Biochemist: The target is a DUF2442 domain-containing protein from Acidobacteriota, possibly just one domain of it.

Target sequence: MIKIIEARALSPYRLYVKFSDGEEGEIDLSALAGQGVFAAWNDPEFFKRVHISSTGRSLEWGNLIDLCADSLYMSLTGQSPQELFPKLAHEGMRA

Starting antibody Fv, numbered sequentially along each chain: VH: QVQLQQSGPELEKPGASVKISCKASGYTFTDYFINWVKQSHGKSLEWIGLIEPEFSAKSYNQKFRGKATLTVDKSSSTAYMDLLSLTSEDSAVYFCARESKKDGSFDYWGSGTPVTVSS VL: DIELTQSPAIMSASPGEKVTMTCSASSSVKAIHWYQQKSGTSPKRWIYDTSKLESGVPGRFSGSGSGNSYSLTISSVEAEDDATYYCQQFSGAVLTFGSGTKVEIK

Structure prediction before any mutation:
Amino acid sequence: MIKIIEARALSPYRLYVKFSDGEEGEIDLSALAGQGVFAAWNDPEFFKRVHISSTGRSLEWGNLIDLCADSLYMSLTGQSPQELFPKLAHEGMRA
Amino acid sequence: QVQLQQSGPELEKPGASVKISCKASGYTFTDYFINWVKQSHGKSLEWIGLIEPEFSAKSYNQKFRGKATLTVDKSSSTAYMDLLSLTSEDSAVYFCARESKKDGSFDYWGSGTPVTVSS
Amino acid sequence: DIELTQSPAIMSASPGEKVTMTCSASSSVKAIHWYQQKSGTSPKRWIYDTSKLESGVPGRFSGSGSGNSYSLTISSVEAEDDATYYCQQFSGAVLTFGSGTKVEIK
Repeated sequence: MIKIIEARALSPYRLYVKFSDGEEGEIDLSALAGQGVFAAWNDPEFFKRVHISSTGRSLEWGNLIDLCADSLYMSLTGQSPQELFPKLAHEGMRA
Repeated sequence: QVQLQQSGPELEKPGASVKISCKASGYTFTDYFINWVKQSHGKSLEWIGLIEPEFSAKSYNQKFRGKATLTVDKSSSTAYMDLLSLTSEDSAVYFCARESKKDGSFDYWGSGTPVTVSS
Repeated sequence: DIELTQSPAIMSASPGEKVTMTCSASSSVKAIHWYQQKSGTSPKRWIYDTSKLESGVPGRFSGSGSGNSYSLTISSVEAEDDATYYCQQFSGAVLTFGSGTKVEIK
């Protein structure tokens, strides 16, 4: 399973993320900002408090908002983690 | 014409899980949040949480964390809610609803999915 | 969480009467939305952004208020107005609904 291993807030409404497979980059959340519950991100101190869940499978802002690792990965790369490793359990992958 | 078509009634035993679907049509699914609402026996409405379909960003009412899990399938324009470890207190009608971008009101509602947990 | 207190819980009215129901918020909110639900059906958006009527809602309905105090008024009730009306706030991180006002038309 792909996991988030590094995350930090970039201003405004942007994140740096790094995944367990080495993929990394910036994700722009500005399209969500200010809408409904995501208006909480308008407070920069709240937005900066993003953290990686204990399983590495999501980003969380307190108990209020979470973002799934797979969706973030797809946003960054255009590929699902399953598409990159469709037969991971089949046998070892060669580069 | 916007429609939210929900899956049919569920009858379950305590301790089971159930997955309720909400298929959206008549609009661009990824442009709008889907909210879930519980109504016990025609009484008050309780907000369970929401999901944003593009990033699968979620927000839960803390009362429902660990009880409800929200997911989407973008390819089928369908939102799902899993209810875990059912008890008789989970017996209710569950609605999905689309959130208006302008004001956060729920402009379209699903027909509701009754869930009955035998005691 | 912002609590919404609706009053009264139940009211009866005869056709032609004016009715007013209230929705009080525990903290100031920017707006209140109202939903109508008839027995056995899904809620319908009725009044949104405090005072805007959903398409097809009769002009006898009006919404008003600000801050902590909001109301829905029906200027002259009709039999079809027999329903439960719920208010909703969207200013807090957690969405909340009022407990509803059930309007019974004699």

Structural biologist: Every structure and outcome here is computed, so what I say about binding reflects the predicted quality of an interface, without experimental support.

Biochemist: Is complex formation predicted to be favoured or disfavoured by heavy-chain A57S?

Structural biologist: Strongly disfavoured. Heavy-chain Ala57, in CDR-H2, rests against the target's Phe38 and Leu67, and with serine the antibody cannot be placed reliably. I infer that a hydroxyl pays to shed its water among these hydrophobic residues and gets little back. The starting design remains the incumbent.

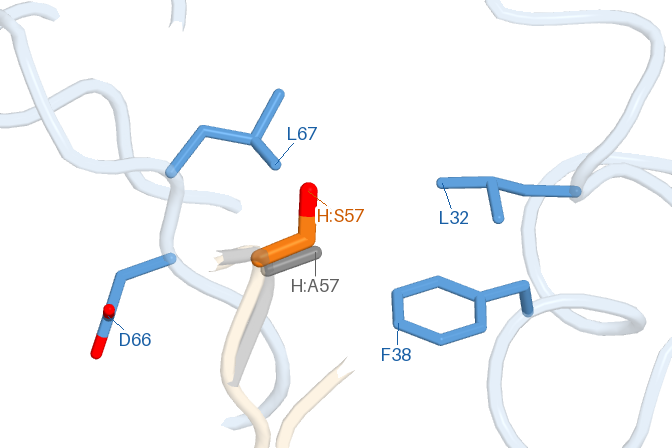
Heavy-chain A57S laid onto the earlier pose near target Leu32, Phe38, Asp66 and Leu67, with the old side chain gray, the new one orange and target residues blue. These views use one predicted model apiece and draw its polar contacts as dashes; the text goes by what most predictions agree on, which may be fewer bonds.

Biochemist: What is your best estimate for light-chain A93S: does it strengthen, weaken or preserve binding?

Structural biologist: Strengthens, by this estimate. Light-chain Ala93, in CDR-L3, only grazes the target's Val37 and Leu64, whereas serine settles against Leu64. That firmer contact may help, but heavy-chain Ala57 also loses touch with target Leu67, so the contacts explain the gain only partly. This mutant becomes the incumbent.

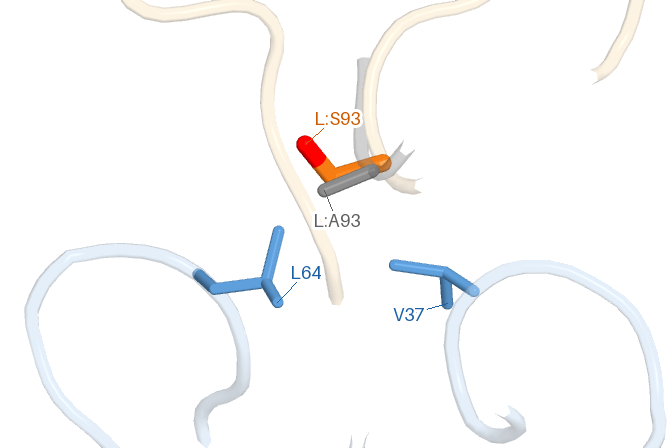
Light-chain A93S beside target Val37 and Leu64.

Biochemist: Say whether heavy-chain E52D raises predicted binding.

Structural biologist: It doesn't; it lowers it. Heavy-chain Glu52, in CDR-H2, lies against the target's Leu32 and Phe38, and the aspartate mutant has no dependable docking arrangement. Glutamate's methylenes can cover nonpolar surface despite its charged tip. Removing one probably shrinks that cover and draws the charge nearer the hydrophobic patch. Glutamate stays.

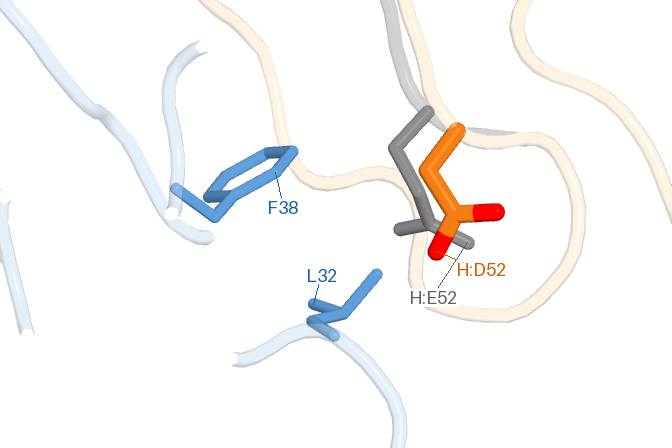
Heavy-chain E52D beside target Leu32 and Phe38.

Biochemist: Does heavy-chain F55Y render the antibody less effective at binding in the model?

Structural biologist: Yes, less effective. Tyrosine keeps the contacts this CDR-H2 phenylalanine makes with the target's Leu29, Leu32 and Ser75, but a backbone hydrogen bond to target Ser71 disappears. Heavy-chain Arg65 gains contact with target Asn63, without making up the difference. Perhaps accommodating the extra hydroxyl nudges the loop. We keep phenylalanine.

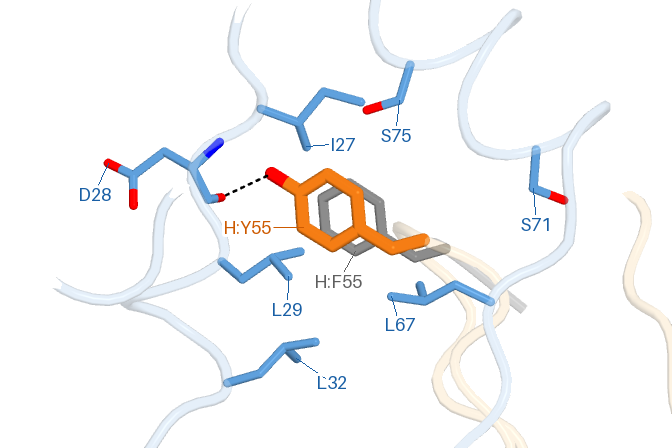
Heavy-chain F55Y among target Leu29, Leu32, Ser71, Ser75 and their neighbours.

Biochemist: True or false: relative to the incumbent, heavy-chain S56N is expected to favour binding.

Structural biologist: False; it is expected to disfavour binding. Heavy-chain Ser56, also in CDR-H2, hydrogen-bonds to the target's Ser71. Asparagine gives that up and leans on target Cys68, while heavy-chain Glu52 loses contact with target Phe38. Hydrogen bonds depend on distance and angle, and the longer amide seems a poor substitute for the short hydroxyl. Serine stays.

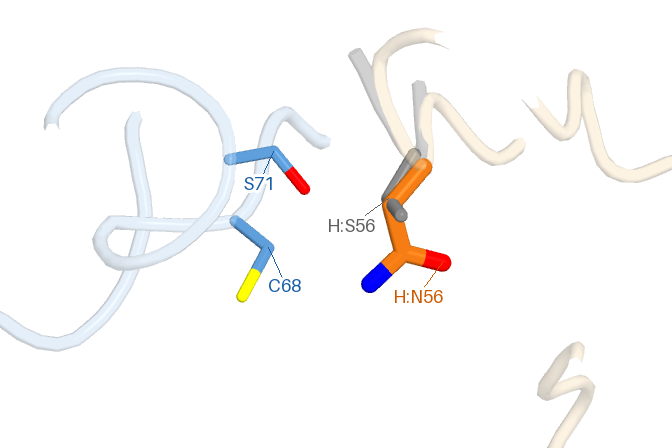
Heavy-chain S56N with target Cys68 and Ser71.

Biochemist: Do the predictions have heavy-chain A57F favouring or disfavouring the complex?

Structural biologist: Disfavouring it, by a wide margin. In the incumbent, heavy-chain Ala57 touches the target's Phe38; with phenylalanine, no trustworthy complex emerges. The ring suits a nonpolar neighbourhood chemically, so I suspect it is too bulky or rigid for the space. The mutation is dropped.

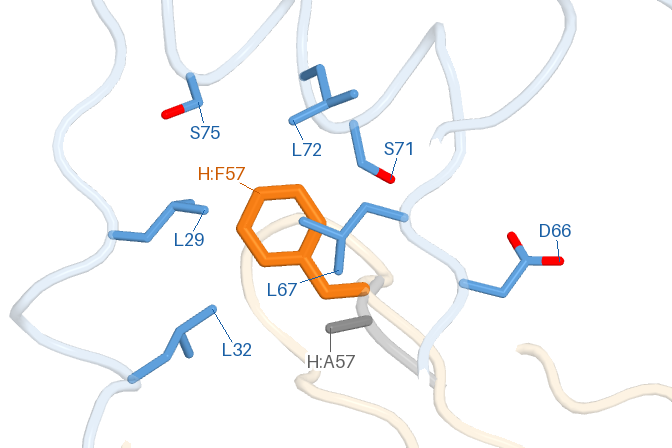
Heavy-chain A57F with target Leu29, Leu32, Leu67, Leu72 and nearby residues.

Biochemist: Would you estimate that heavy-chain K58R strengthens, weakens or preserves binding?

Structural biologist: Strengthens it greatly, by this estimate. Heavy-chain Lys58, in CDR-H2, holds the target's Asp66 through a backbone-to-backbone hydrogen bond. Arginine retains that bond, lies against Asp66 and forms a salt bridge with it, while framework residue Arg65 of the heavy chain gives up its own bridge to that aspartate. The flat guanidinium group pairs well with a carboxylate, and gripping both backbone and side chain from one position plausibly anchors the loop. This is the new incumbent.

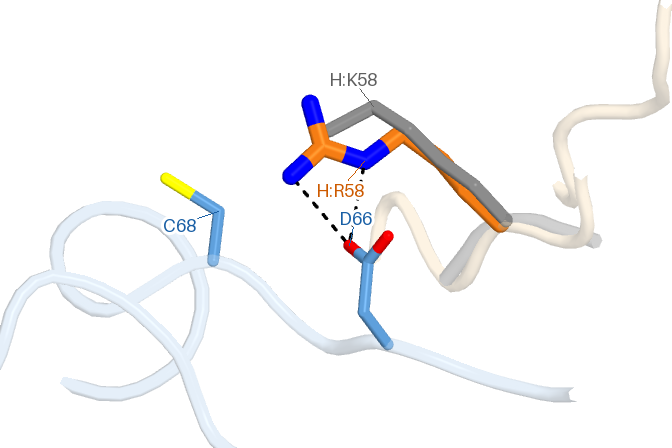
Heavy-chain K58R beside target Asp66 and Cys68.

Biochemist: Tell me whether heavy-chain A57L raises modelled binding.

Structural biologist: It does. In the current incumbent, heavy-chain Ala57 meets the target's Phe38 and Leu67; leucine keeps both and reaches Trp41 too. It appears to fill a hydrophobic recess, with a flexibility that phenylalanine lacks.

Its heavy-chain neighbours adjust as well. Phe33 picks up target Leu32, Phe55 trades target Leu32 for Ile27, and Leu50 loses contact with target Phe38. The mutation is carried forward.

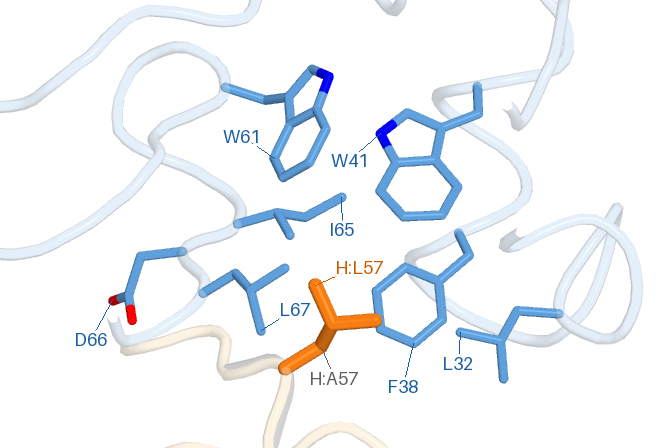
Heavy-chain A57L among target Phe38, Trp41, Leu67 and surrounding residues.

Biochemist: Is heavy-chain K101N predicted to make the antibody a less effective binder?

Structural biologist: No; about equally effective. Heavy-chain Lys101, in CDR-H3, just brushes the target's Gln35, and asparagine makes no lasting contact. The lysine's length and charge seem to contribute little at this fringe of the interface. The incumbent stands, with its lysine.

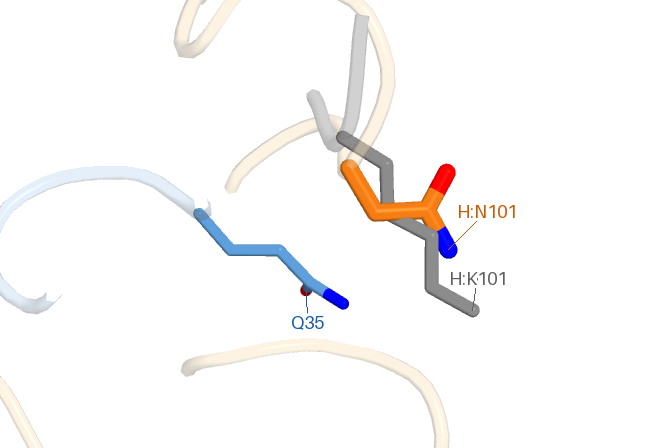
Heavy-chain K101N near target Gln35.

Biochemist: True or false: heavy-chain R58V would favour binding over the incumbent, as modelled.

Structural biologist: False; the model has it disfavouring binding heavily. Heavy-chain Arg58 engages the target's Asp66 by backbone hydrogen bond, side-chain contact and salt bridge, and the valine mutant finds no convincing position on the target. Valine could in principle keep the backbone bond, but it is short, branched and uncharged. Since lysine is tolerated and arginine does better, I infer a preference for a long, positive side chain. Arginine stays.

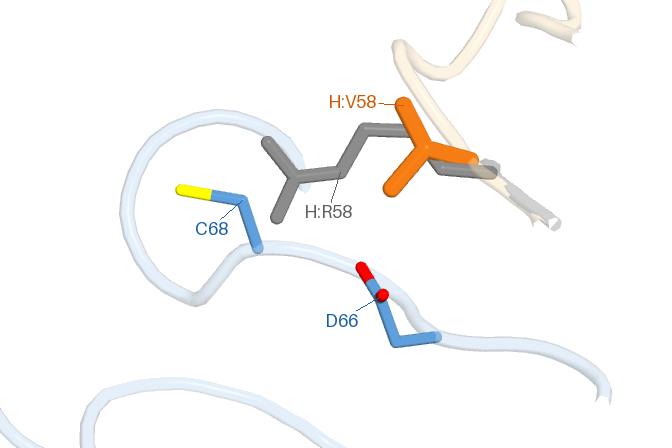
Heavy-chain R58V laid onto the earlier pose beside target Asp66 and Cys68.

Biochemist: With light-chain S93F, is computed complex formation favoured or disfavoured?

Structural biologist: Neither; it is essentially unaffected. Light-chain Ser93 touches the target's Leu64, and phenylalanine extends that to Val37 and Ala40. Heavy-chain Arg65 also regains its salt bridge with target Asp66. The contacts don't explain why this brings no gain, though the position evidently has room for a ring. We stay with serine.

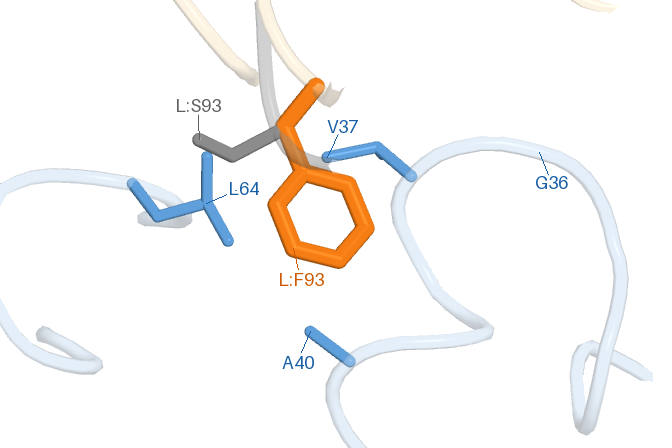
Light-chain S93F with target Gly36, Val37, Ala40 and Leu64.

Biochemist: What is your estimate for heavy-chain L57F: stronger, weaker or unchanged binding?

Structural biologist: Much weaker, by this estimate. Heavy-chain Leu57 nestles against the target's Phe38, Trp41 and Leu67, and phenylalanine again leaves the docking uncertain. Seeing this with arginine now next door supports the idea that the ring itself fits badly. Leucine is retained.

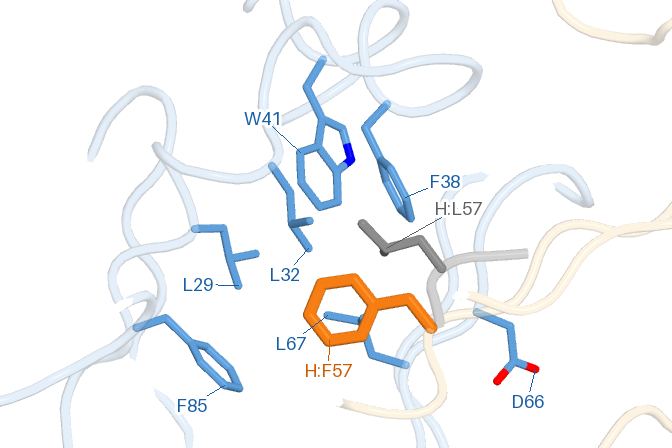
Heavy-chain L57F among target Phe38, Trp41, Leu67 and nearby residues.

Biochemist: Say whether heavy-chain S59F is expected to raise binding.

Structural biologist: It isn't; predicted binding falls sharply. Heavy-chain Ser59, in CDR-H2, touches the target's Val37 and hydrogen-bonds to the backbone of its Leu64. Phenylalanine contacts Val37, Leu64 and Ile65 but cannot make that bond. Elsewhere, heavy-chain Leu50 gains target Phe38 and heavy-chain Arg65 bridges to target Asp66, while light-chain Ser93 loses target Leu64. Added nonpolar contact apparently cannot repay leaving a backbone group without its partner and crowding the neighbours. The incumbent holds.

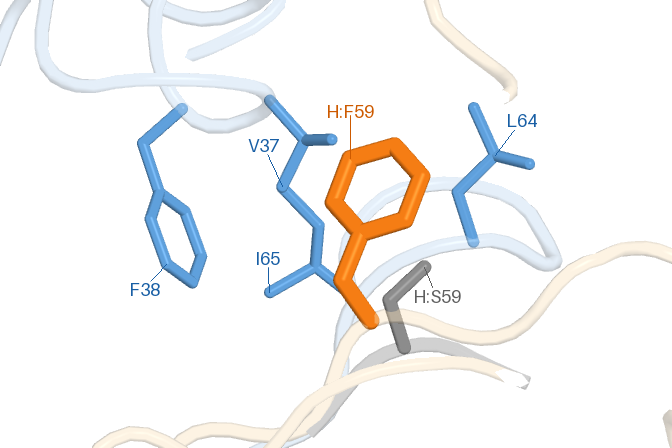
Heavy-chain S59F with target Val37, Phe38, Leu64 and Ile65.

Biochemist: Does heavy-chain L57R leave the antibody less effective at binding, according to the predictions?

Structural biologist: Yes, far less effective. Where leucine sits against the target's Phe38, Trp41 and Leu67, arginine yields no credible bound arrangement. Target Asp66 is nearby, but this side chain faces a hydrophobic recess, where burying a large charged group is probably costly. Leucine stays.

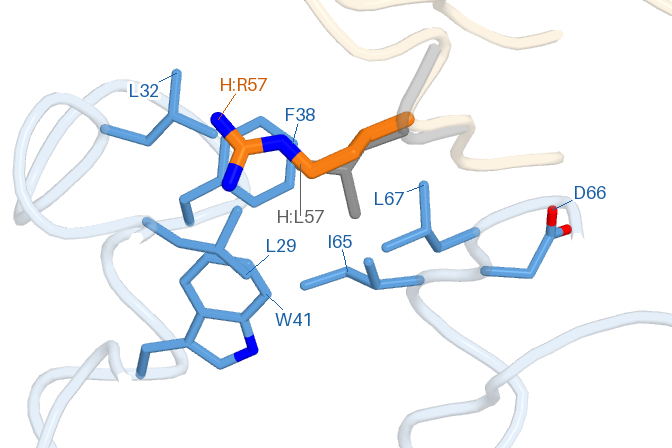
Heavy-chain L57R laid onto the earlier pose near target Phe38, Trp41, Asp66 and Leu67.

Biochemist: True or false: against the incumbent, heavy-chain L50F is predicted to favour binding.

Structural biologist: False; it is predicted to disfavour binding strongly. Heavy-chain Leu50, in CDR-H2, presses against the target's Val37, and with phenylalanine the complex cannot be modelled with confidence. Both are hydrophobic, so size or shape is the likely problem. The mutation is not kept.

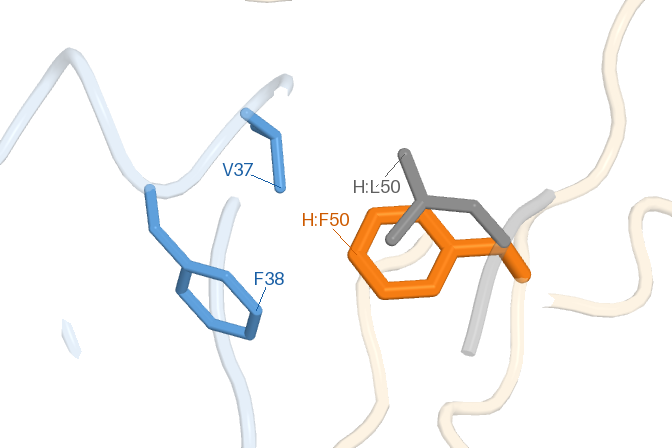
Heavy-chain L50F beside target Val37 and Phe38.

Biochemist: Which design comes out best overall?

Structural biologist: The one combining heavy-chain A57L/K58R with light-chain A93S. Its predicted binding is far better than the starting design's, and its interface is modelled with confidence.

Final sequence: VH: QVQLQQSGPELEKPGASVKISCKASGYTFTDYFINWVKQSHGKSLEWIGLIEPEFSLRSYNQKFRGKATLTVDKSSSTAYMDLLSLTSEDSAVYFCARESKKDGSFDYWGSGTPVTVSS VL: DIELTQSPAIMSASPGEKVTMTCSASSSVKAIHWYQQKSGTSPKRWIYDTSKLESGVPGRFSGSGSGNSYSLTISSVEAEDDATYYCQQFSGSVLTFGSGTKVEIK

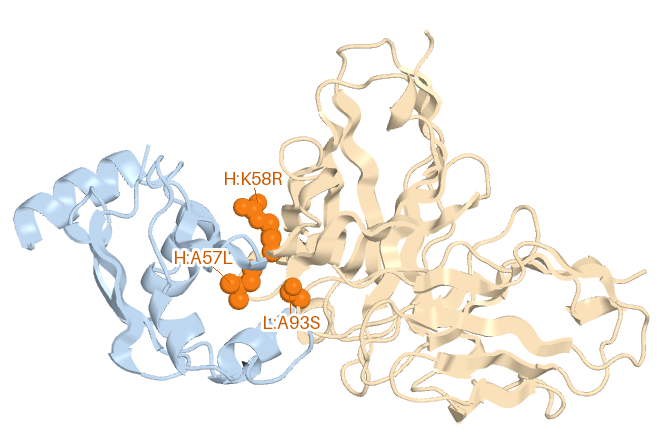
The whole final complex, with the target pale blue, the antibody pale orange and side chains that differ from the start as orange spheres.

Biochemist: So what does this target want from a binder?

Structural biologist: The predictions favour an interface carried mainly by CDR-H2, with closely fitted nonpolar contacts beside a polar anchor. On the heavy chain, that means leucine at 57 for the target's Phe38, Trp41 and Leu67, arginine at 58 for its Asp66, and serine at 59 for its Leu64 backbone.

Around that core, they favour keeping heavy-chain Leu50, Glu52, Phe55 and Ser56, although the hydrogen bonds to target Ser71 are absent from the final model. Heavy-chain Phe33 covers target Leu32, Gln35 and Phe38, and light-chain Phe90 covers target Gly36 and Val37, but neither is varied here. Light-chain 93 does about equally well with serine or phenylalanine, and heavy-chain 101 with lysine or asparagine.

On the heavy chain, the predictions argue against phenylalanine at 50, 57 or 59, polar or charged residues at 57, valine at 58, and even conservative-looking swaps at 52, 55 and 56. They favour side chains that fit the available space and preserve the hold on the target's Leu64 and Asp66 over those that simply touch more surface.